The target is an arginyl tRNA synthetase N-terminal domain-containing protein from Candidatus Saccharibacteria.

Target sequence: MEQIISQVVKQLFDQDISVQLTRPDPKFGDFATNVALQLAKPLGKNPREIAETIAEKLRKQEEFSEVSVAGPGFINVKLSDQAVLNFLKERANDKARRSNSCN

Starting binder: MLELSAREFLRIALTVLESGDESDLAMFSRYVRNNSESRERRELPRLFVEFRSGRFSPGVRERLQRLFSSIAADGSEEDRRAARRLLEAIRRLQ

Structure prediction before any mutation:
Amino acid sequence: MEQIISQVVKQLFDQDISVQLTRPDPKFGDFATNVALQLAKPLGKNPREIAETIAEKLRKQEEFSEVSVAGPGFINVKLSDQAVLNFLKERANDKARRSNSCN
Amino acid sequence: MLELSAREFLRIALTVLESGDESDLAMFSRYVRNNSESRERRELPRLFVEFRSGRFSPGVRERLQRLFSSIAADGSEEDRRAARRLLEAIRRLQ
Repeated sequence: MEQIISQVVKQLFDQDISVQLTRPDPKFGDFATNVALQLAKPLGKNPREIAETIAEKLRKQEEFSEVSVAGPGFINVKLSDQAVLNFLKERANDKARRSNSCN
Repeated sequence: MLELSAREFLRIALTVLESGDESDLAMFSRYVRNNSESRERRELPRLFVEFRSGRFSPGVRERLQRLFSSIAADGSEEDRRAARRLLEAIRRLQ
């Protein structure tokens, strides 16, 4: 998911940036990022406007069922059911792999 | 189609429970509500909330184990064997 957001930022602004996701209160979404705030200085633009531009592009991605902009430019995302399944499968597989290594 | 085998479902469920992450539980609960036709599967996220909020409740733990067993019984022989391992893991949770 960080890669998807990084690609969108690269497409929109030609910036290579490491996107970090955080976990907001679940009622706001599944993940949040401050990437728009990080981009405000390099782009010389209002971070909220940057966030709205990014959010509009992200809403077209099948991985995100909802995308919202909060506060000064935080982007909250909610995963689609398929993306939730893929995310949880990866976490479960990582745990199973560690257990299996004790064979 | 987003339906999981009983084994895969229970493995994911246990992972969510062990993580302690409220966001993971919310994601799992939403997925289950939207995609599971089984009453037993739909009950699991609610029981997870009770299990965590009760800190340590022997009655809730036993209900959780029974629900895991019921979900596994609807699966294949392989699913039932895998579920028994997962049920042992519940005993270590607080």

Every structure and outcome here is a computed prediction, and nothing about binding has been measured.

## Positions 22 and 28

What happens if the starting binder takes E22R/F28L, both in its second helix? The result is inferior by the score, so the start remains the current lead. E22 grazes the target's P26, whereas R22 finds no lasting partner. L28 still rests on the target's L88, as F28 does, but with a smaller side chain. Either mutation could be responsible.

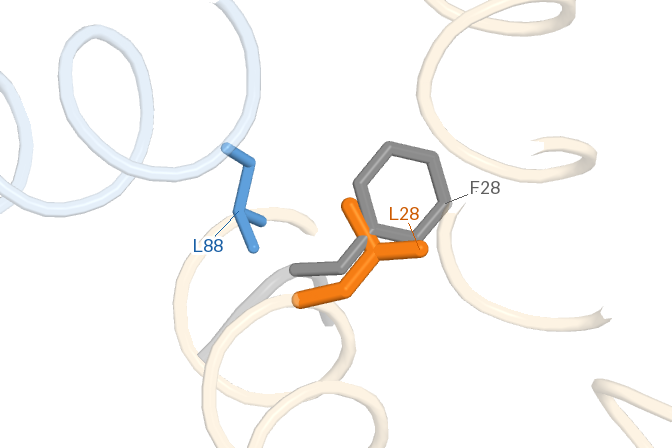
F28L beside the target's L88, with the old side chain in gray, the new one in orange and target residues in blue. Only one of the repeated predictions is pictured each time, with dashes for its possible hydrogen bonds; the text counts only contacts that most of the models share.

## Position 8

Does E8S, in the first helix, make a difference? It does: the variant is inferior by the score and is dropped. E8 only brushes the target's K89, and serine loses even that. A negative charge near this lysine may help without close contact.

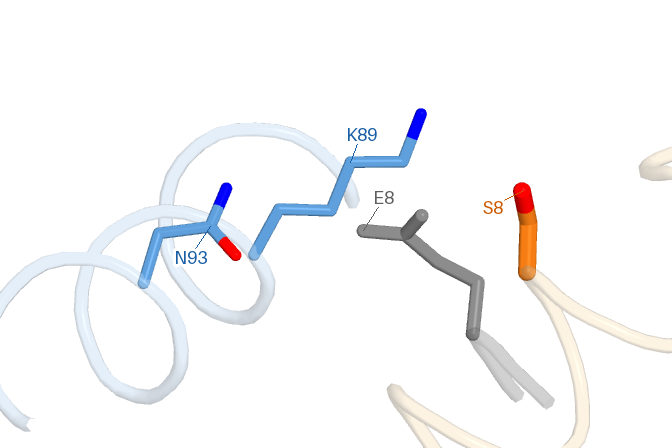
E8S with the target's K89 and N93.

## Positions 8, 15 and 30

How does the binder fare with E8K/T15S/R30L? By the score it is far inferior, and no reliable bound pose emerges. In the current lead, R30 forms a salt bridge with the target's D30, lies against K78 and hydrogen-bonds to the L79 backbone. Leucine can make neither polar interaction. K8 also brings a positive charge toward the target's K89, and S15 trims a side chain touching R91 and A92. The blame cannot be divided.

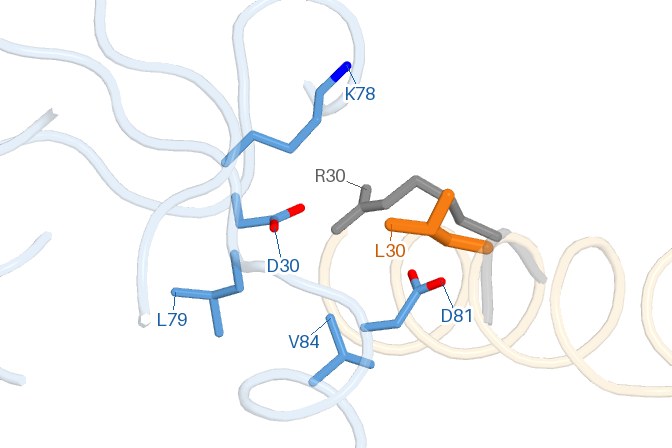
R30L overlaid on the earlier design's pose, with the target's D30, K78, L79, D81 and V84.

## Position 31

What does Y31F, the removal of one hydroxyl from the second helix, do? It yields a design superior by the score, which becomes the current lead. Tyrosine packs against the target's L85, while phenylalanine reaches D81 and V84 as well. A plain ring probably settles more easily onto this largely nonpolar patch, with no hydroxyl to satisfy.

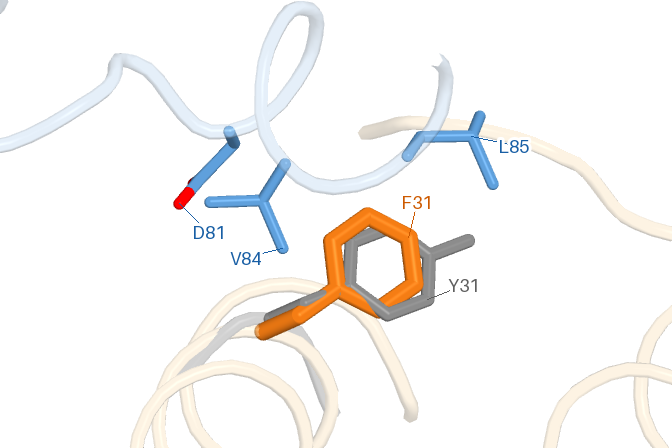
Y31F with the target's D81, V84 and L85.

## Positions 15 and 49

And if we add T15S/V49L? The score is essentially unchanged, and neither mutation is kept. Serine holds on to the target's A92 but gives up threonine's contact with R91. Position 49, in the third helix, stays clear of the target. The binder's E8 gains a salt bridge to K89 while its E18 loses packing against K95, so gains and losses may cancel.

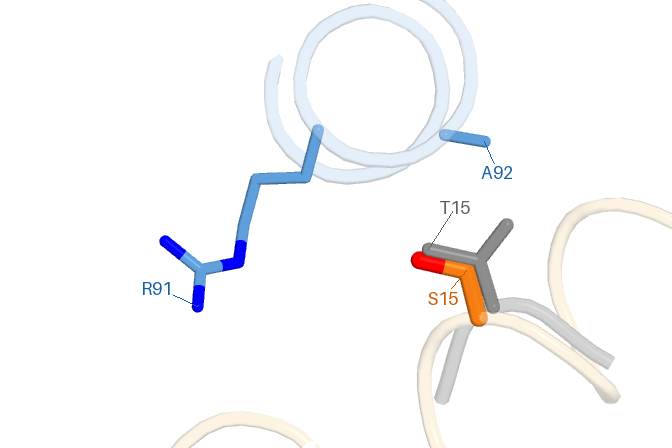
T15S with the target's R91 and A92.

## Positions 15, 32 and 68

What about T15S/V32L/F68I? This combination is superior by the score, and all three mutations enter the current lead. Again S15 touches only the target's A92, and the binder's E8 pairs with K89. Neither position 32, in the second helix, nor 68, in the fourth, has a steady target contact before or after. They may adjust the binder's own packing, but the contacts do not explain the gain.

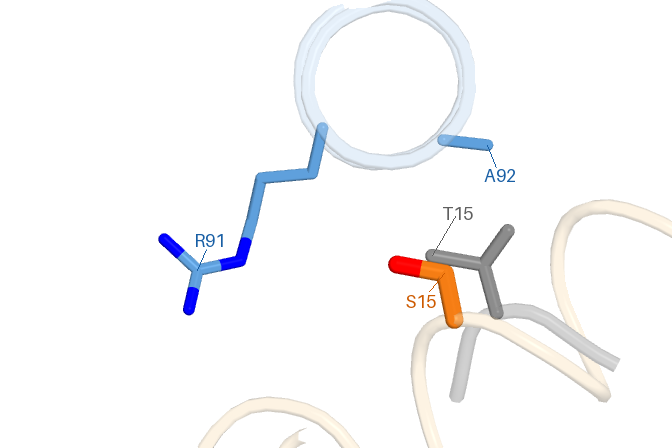
T15S shown beside the target's R91 and A92.

## Position 16

How does V16F play out in the first helix? It proves inferior by the score and is set aside. Valine now just skims the target's L88, and phenylalanine packs against it properly. But the binder's I12 loses K89 and its S15 loses A92. The ring may wedge the helix away, costing more than the new contact earns.

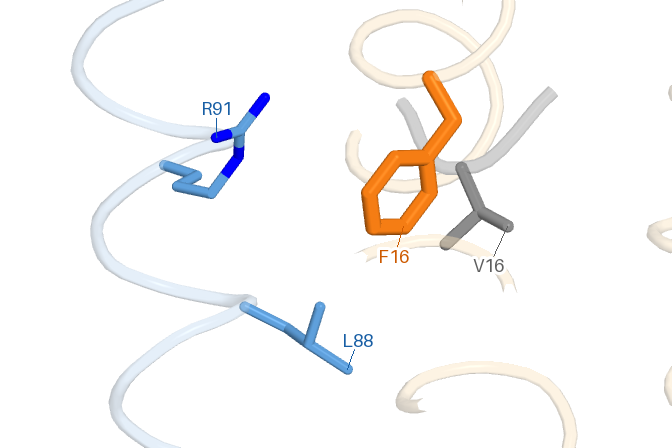
V16F with the target's L88 and R91.

## Positions 2 and 15

Suppose we make L2S/S15F? The score rates the pair inferior, and the current lead stands. In the N-terminal loop, L2 lies against the target's D81 and Q82, and serine loses both. F15 adds packing against the target's R91, but the binder's D24 loses its salt bridge to that arginine. Both the uncovered patch and the broken ion pair are plausible costs.

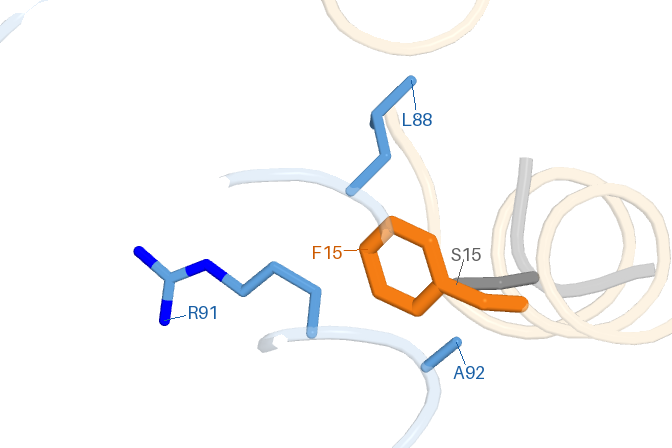
S15F with the target's L88, R91 and A92.

## Position 1

Does M1S, at the very tip of the chain, matter? Yes, it is superior by the score and joins the current lead. Methionine has no steady target contact, while serine lightly touches the target's Q82 and L85, and the binder's N35 gains packing against D81. A smaller residue may let the terminus settle closer, though such faint contacts are a thin explanation.

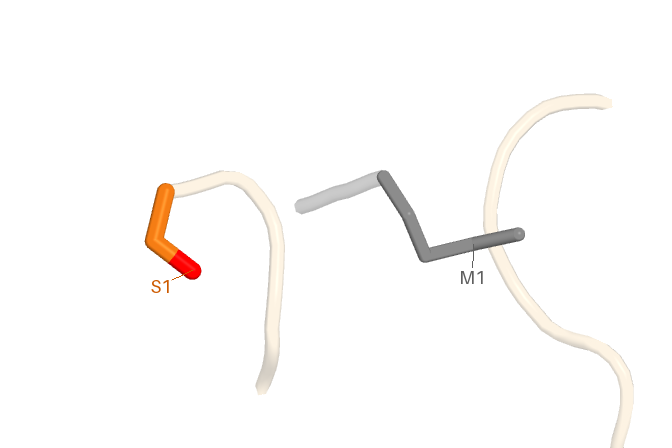
M1S, with the old binder overlaid on the new pose and no target residue near enough to draw.

## Position 2

What comes of L2I next door? The two designs are level by the score, so leucine stays. Isoleucine covers the same target residues, D81 and Q82, and a few contacts shift elsewhere. The position appears to accept either shape of aliphatic side chain.

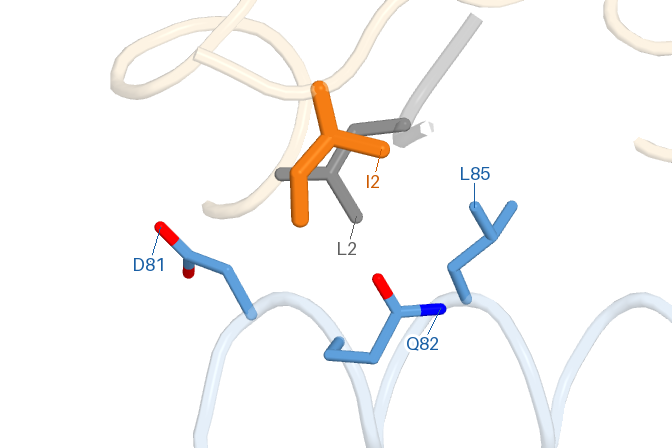
L2I with the target's D81, Q82 and L85.

## Positions 18, 26 and 31

Where does E18W/A26V/F31Q leave us? With a variant far inferior by the score, which is discarded. Tryptophan gives up E18's salt bridge to the target's K95 and hardly meets that lysine. Valine leaves the target's P26 and only grazes R23. Glutamine puts a polar amide against the target's V84, L85 and L88, likely a poor match for three greasy side chains, and the binder's N34 loses its hydrogen bond to D81. Any of these could contribute.

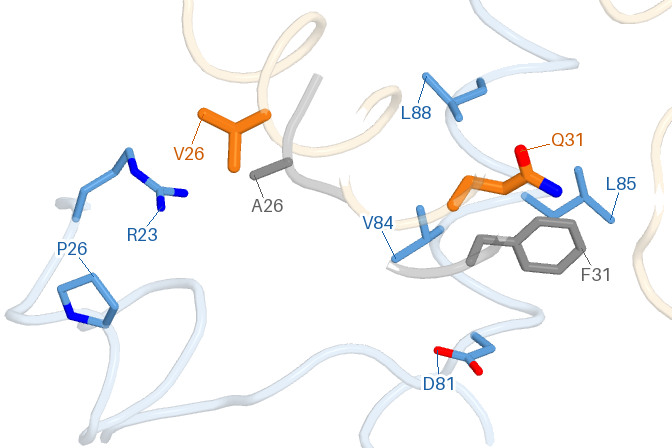
F31Q and A26V with the target's R23, P26, D81, V84, L85 and L88.

## Position 4

What is the effect of L4R in the N-terminal loop? On its own it is far inferior by the score, and it is not kept. L4 packs against the target's L85, but arginine makes no steady contact, and the binder's L2 also comes off D81 and Q82. Leucine seems to fasten this loop to a nonpolar spot that a charged side chain cannot use.

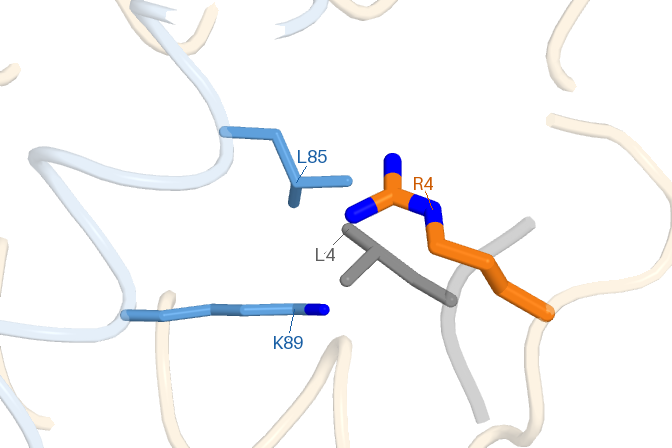
L4R with the target's L85 and K89.

## Positions 4, 31 and 34

And the combination L4R/F31L/N34H? It is inferior to the current lead by the score and is dropped, though it falls less far than L4R alone. R4 again finds no partner. L31 keeps phenylalanine's contacts with the target's D81, V84 and L85, while H34 retains asparagine's hydrogen bond to D81 and adds packing there. The binder's L2 moves onto L85. These changes may partly compensate, but neither added mutation is tested alone.

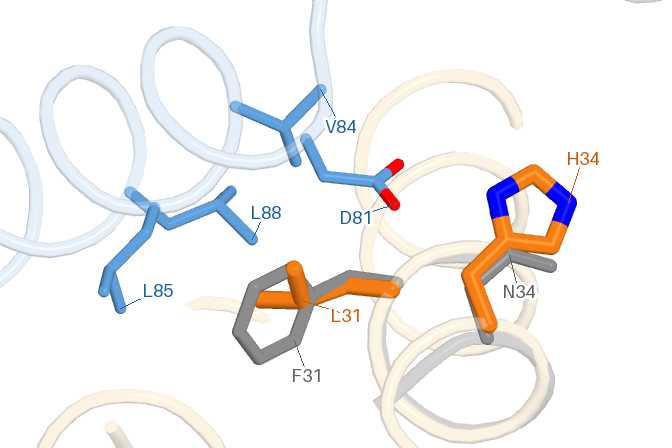
F31L and N34H with the target's D81, V84, L85 and L88.

## Positions 11, 18 and 30

What follows from R11D/E18Y/R30I? The score places this variant far below the current lead, as a much inferior design. The pose shifts, and isoleucine lies against the target's R23, D30 and F31 without arginine's salt bridge or backbone hydrogen bond. Y18 loses the ion pair with the target's K95, while position 11 skims A92 either way. The missing charge pairs probably help hold the binder in register.

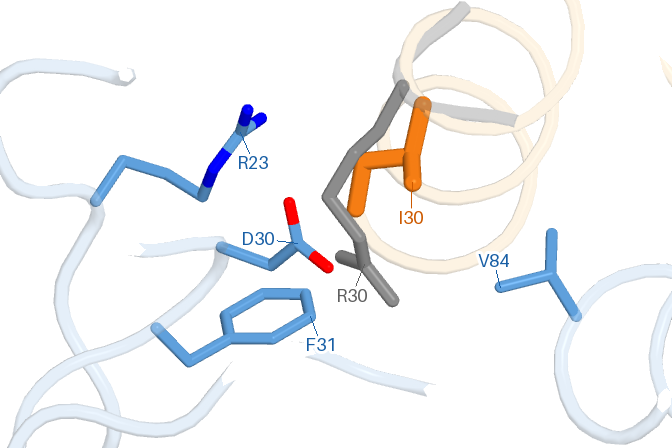
R30I with the target's R23, D30, F31 and V84, the old binder overlaid on the new pose.

## Positions 12 and 30

How about I12K/R30M? Far inferior by the score, it has no dependable pose and goes no further. I12 normally packs against the target's L88 and K89, where lysine would bring charge to a leucine and to another lysine. Methionine has much of arginine's length but cannot form its salt bridge with the target's D30. Either loss might unseat the binder.

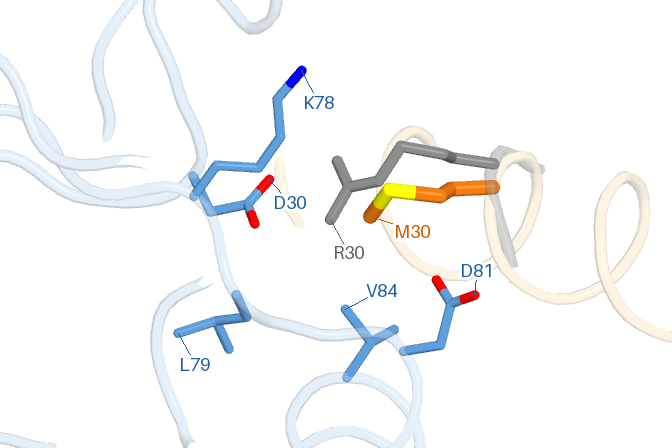
R30M overlaid on the earlier design's pose, with the target's D30, K78, L79, D81 and V84.

## Positions 23 and 26

What do we get from S23G/A26R, early in the second helix? A design superior by the score, so both mutations pass into the current lead. Glycine keeps only a slight touch on the target's R23, where serine packs. Arginine rests on the target's P26 as alanine does, perhaps offering more surface along its long stem. The binder's M27 trades the target's L79 for the target's F31. These modest changes do not clearly account for the gain.

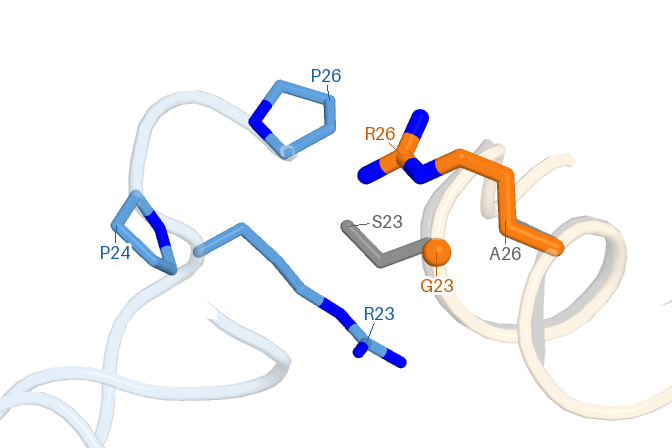
S23G and A26R with the target's R23, P24 and P26.

## Positions 24, 27 and 30

What does D24E/M27N/R30Y do to the second helix? It leaves the design far inferior by the score, and nothing is carried forward. D24 bridges the target's R23 and R91, but the longer glutamate pairs only with R91. M27 nestles among the target's D30, F31, V84 and F87, and asparagine swaps that packing for hydrogen bonds to R23 and D30. Y30 has no lasting contact. The new hydrogen bonds apparently cannot repay the combined losses.

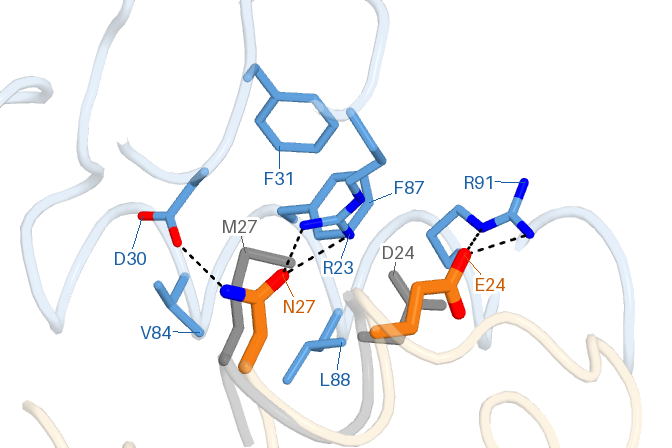
M27N and D24E with the target's R23, D30, F31, V84, F87, L88 and R91.

## Position 24

What does D24Y do by itself? By the score it is inferior, so aspartate stays. Tyrosine packs against the target's F31, F87 and R91 but forfeits the salt bridges to R23 and R91. Between two arginines, a negative charge seems worth more than aromatic surface.

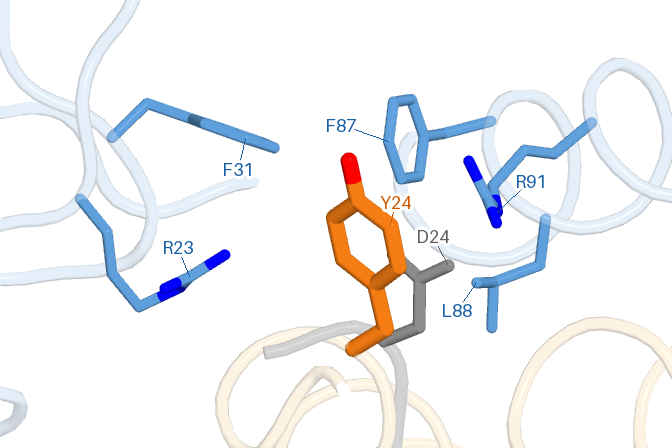
D24Y with the target's R23, F31, F87, L88 and R91.

## What this target wants

The best design carries M1S/T15S/S23G/A26R/Y31F/V32L/F68I. It is far superior to the start by the score, and its interface is predicted with confidence.

Final binder: SLELSAREFLRIALSVLESGDEGDLRMFSRFLRNNSESRERRELPRLFVEFRSGRFSPGVRERLQRLISSIAADGSEEDRRAARRLLEAIRRLQ

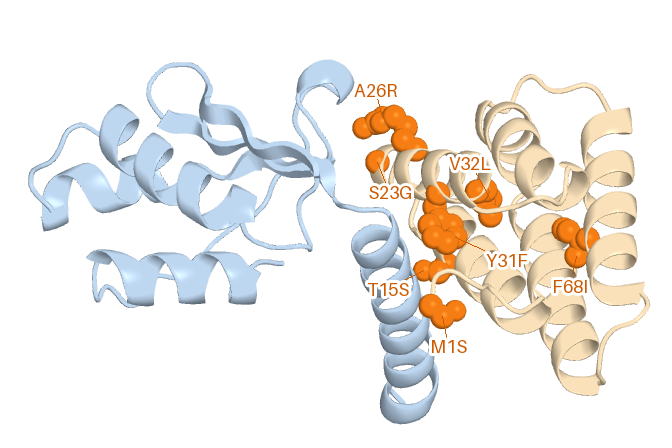
The final complex, with the target in pale blue, the binder in pale orange and side chains that differ from the start as orange spheres.

The predictions favor a nonpolar center laid along the target's V84, L85, F87 and L88. The binder supplies it with L4, I12, M27, F28 and F31, while L2 covers the target's D81 and Q82. The single mutations make the clearest case for leucine over arginine at position 4 and phenylalanine over tyrosine at 31. Position 2 tolerates isoleucine.

Around that center, they favor matched charges: the binder's D21 and D24 against the target's R23 and R91, E8 against K89, and E18 near K95. The binder's N34 and N35 hydrogen-bond to the target's D81. Arginine looks especially valuable at binder position 30, where it ties to the target's D30 and the L79 backbone. Every variant lacking it is far inferior, although each carries other mutations too. At the edges, serine is favored at position 1, and G23 with R26 as a pair.

The predictions argue against putting charged or polar side chains in the nonpolar center, trading salt bridges for aromatic packing, and crowding position 16 with a large ring.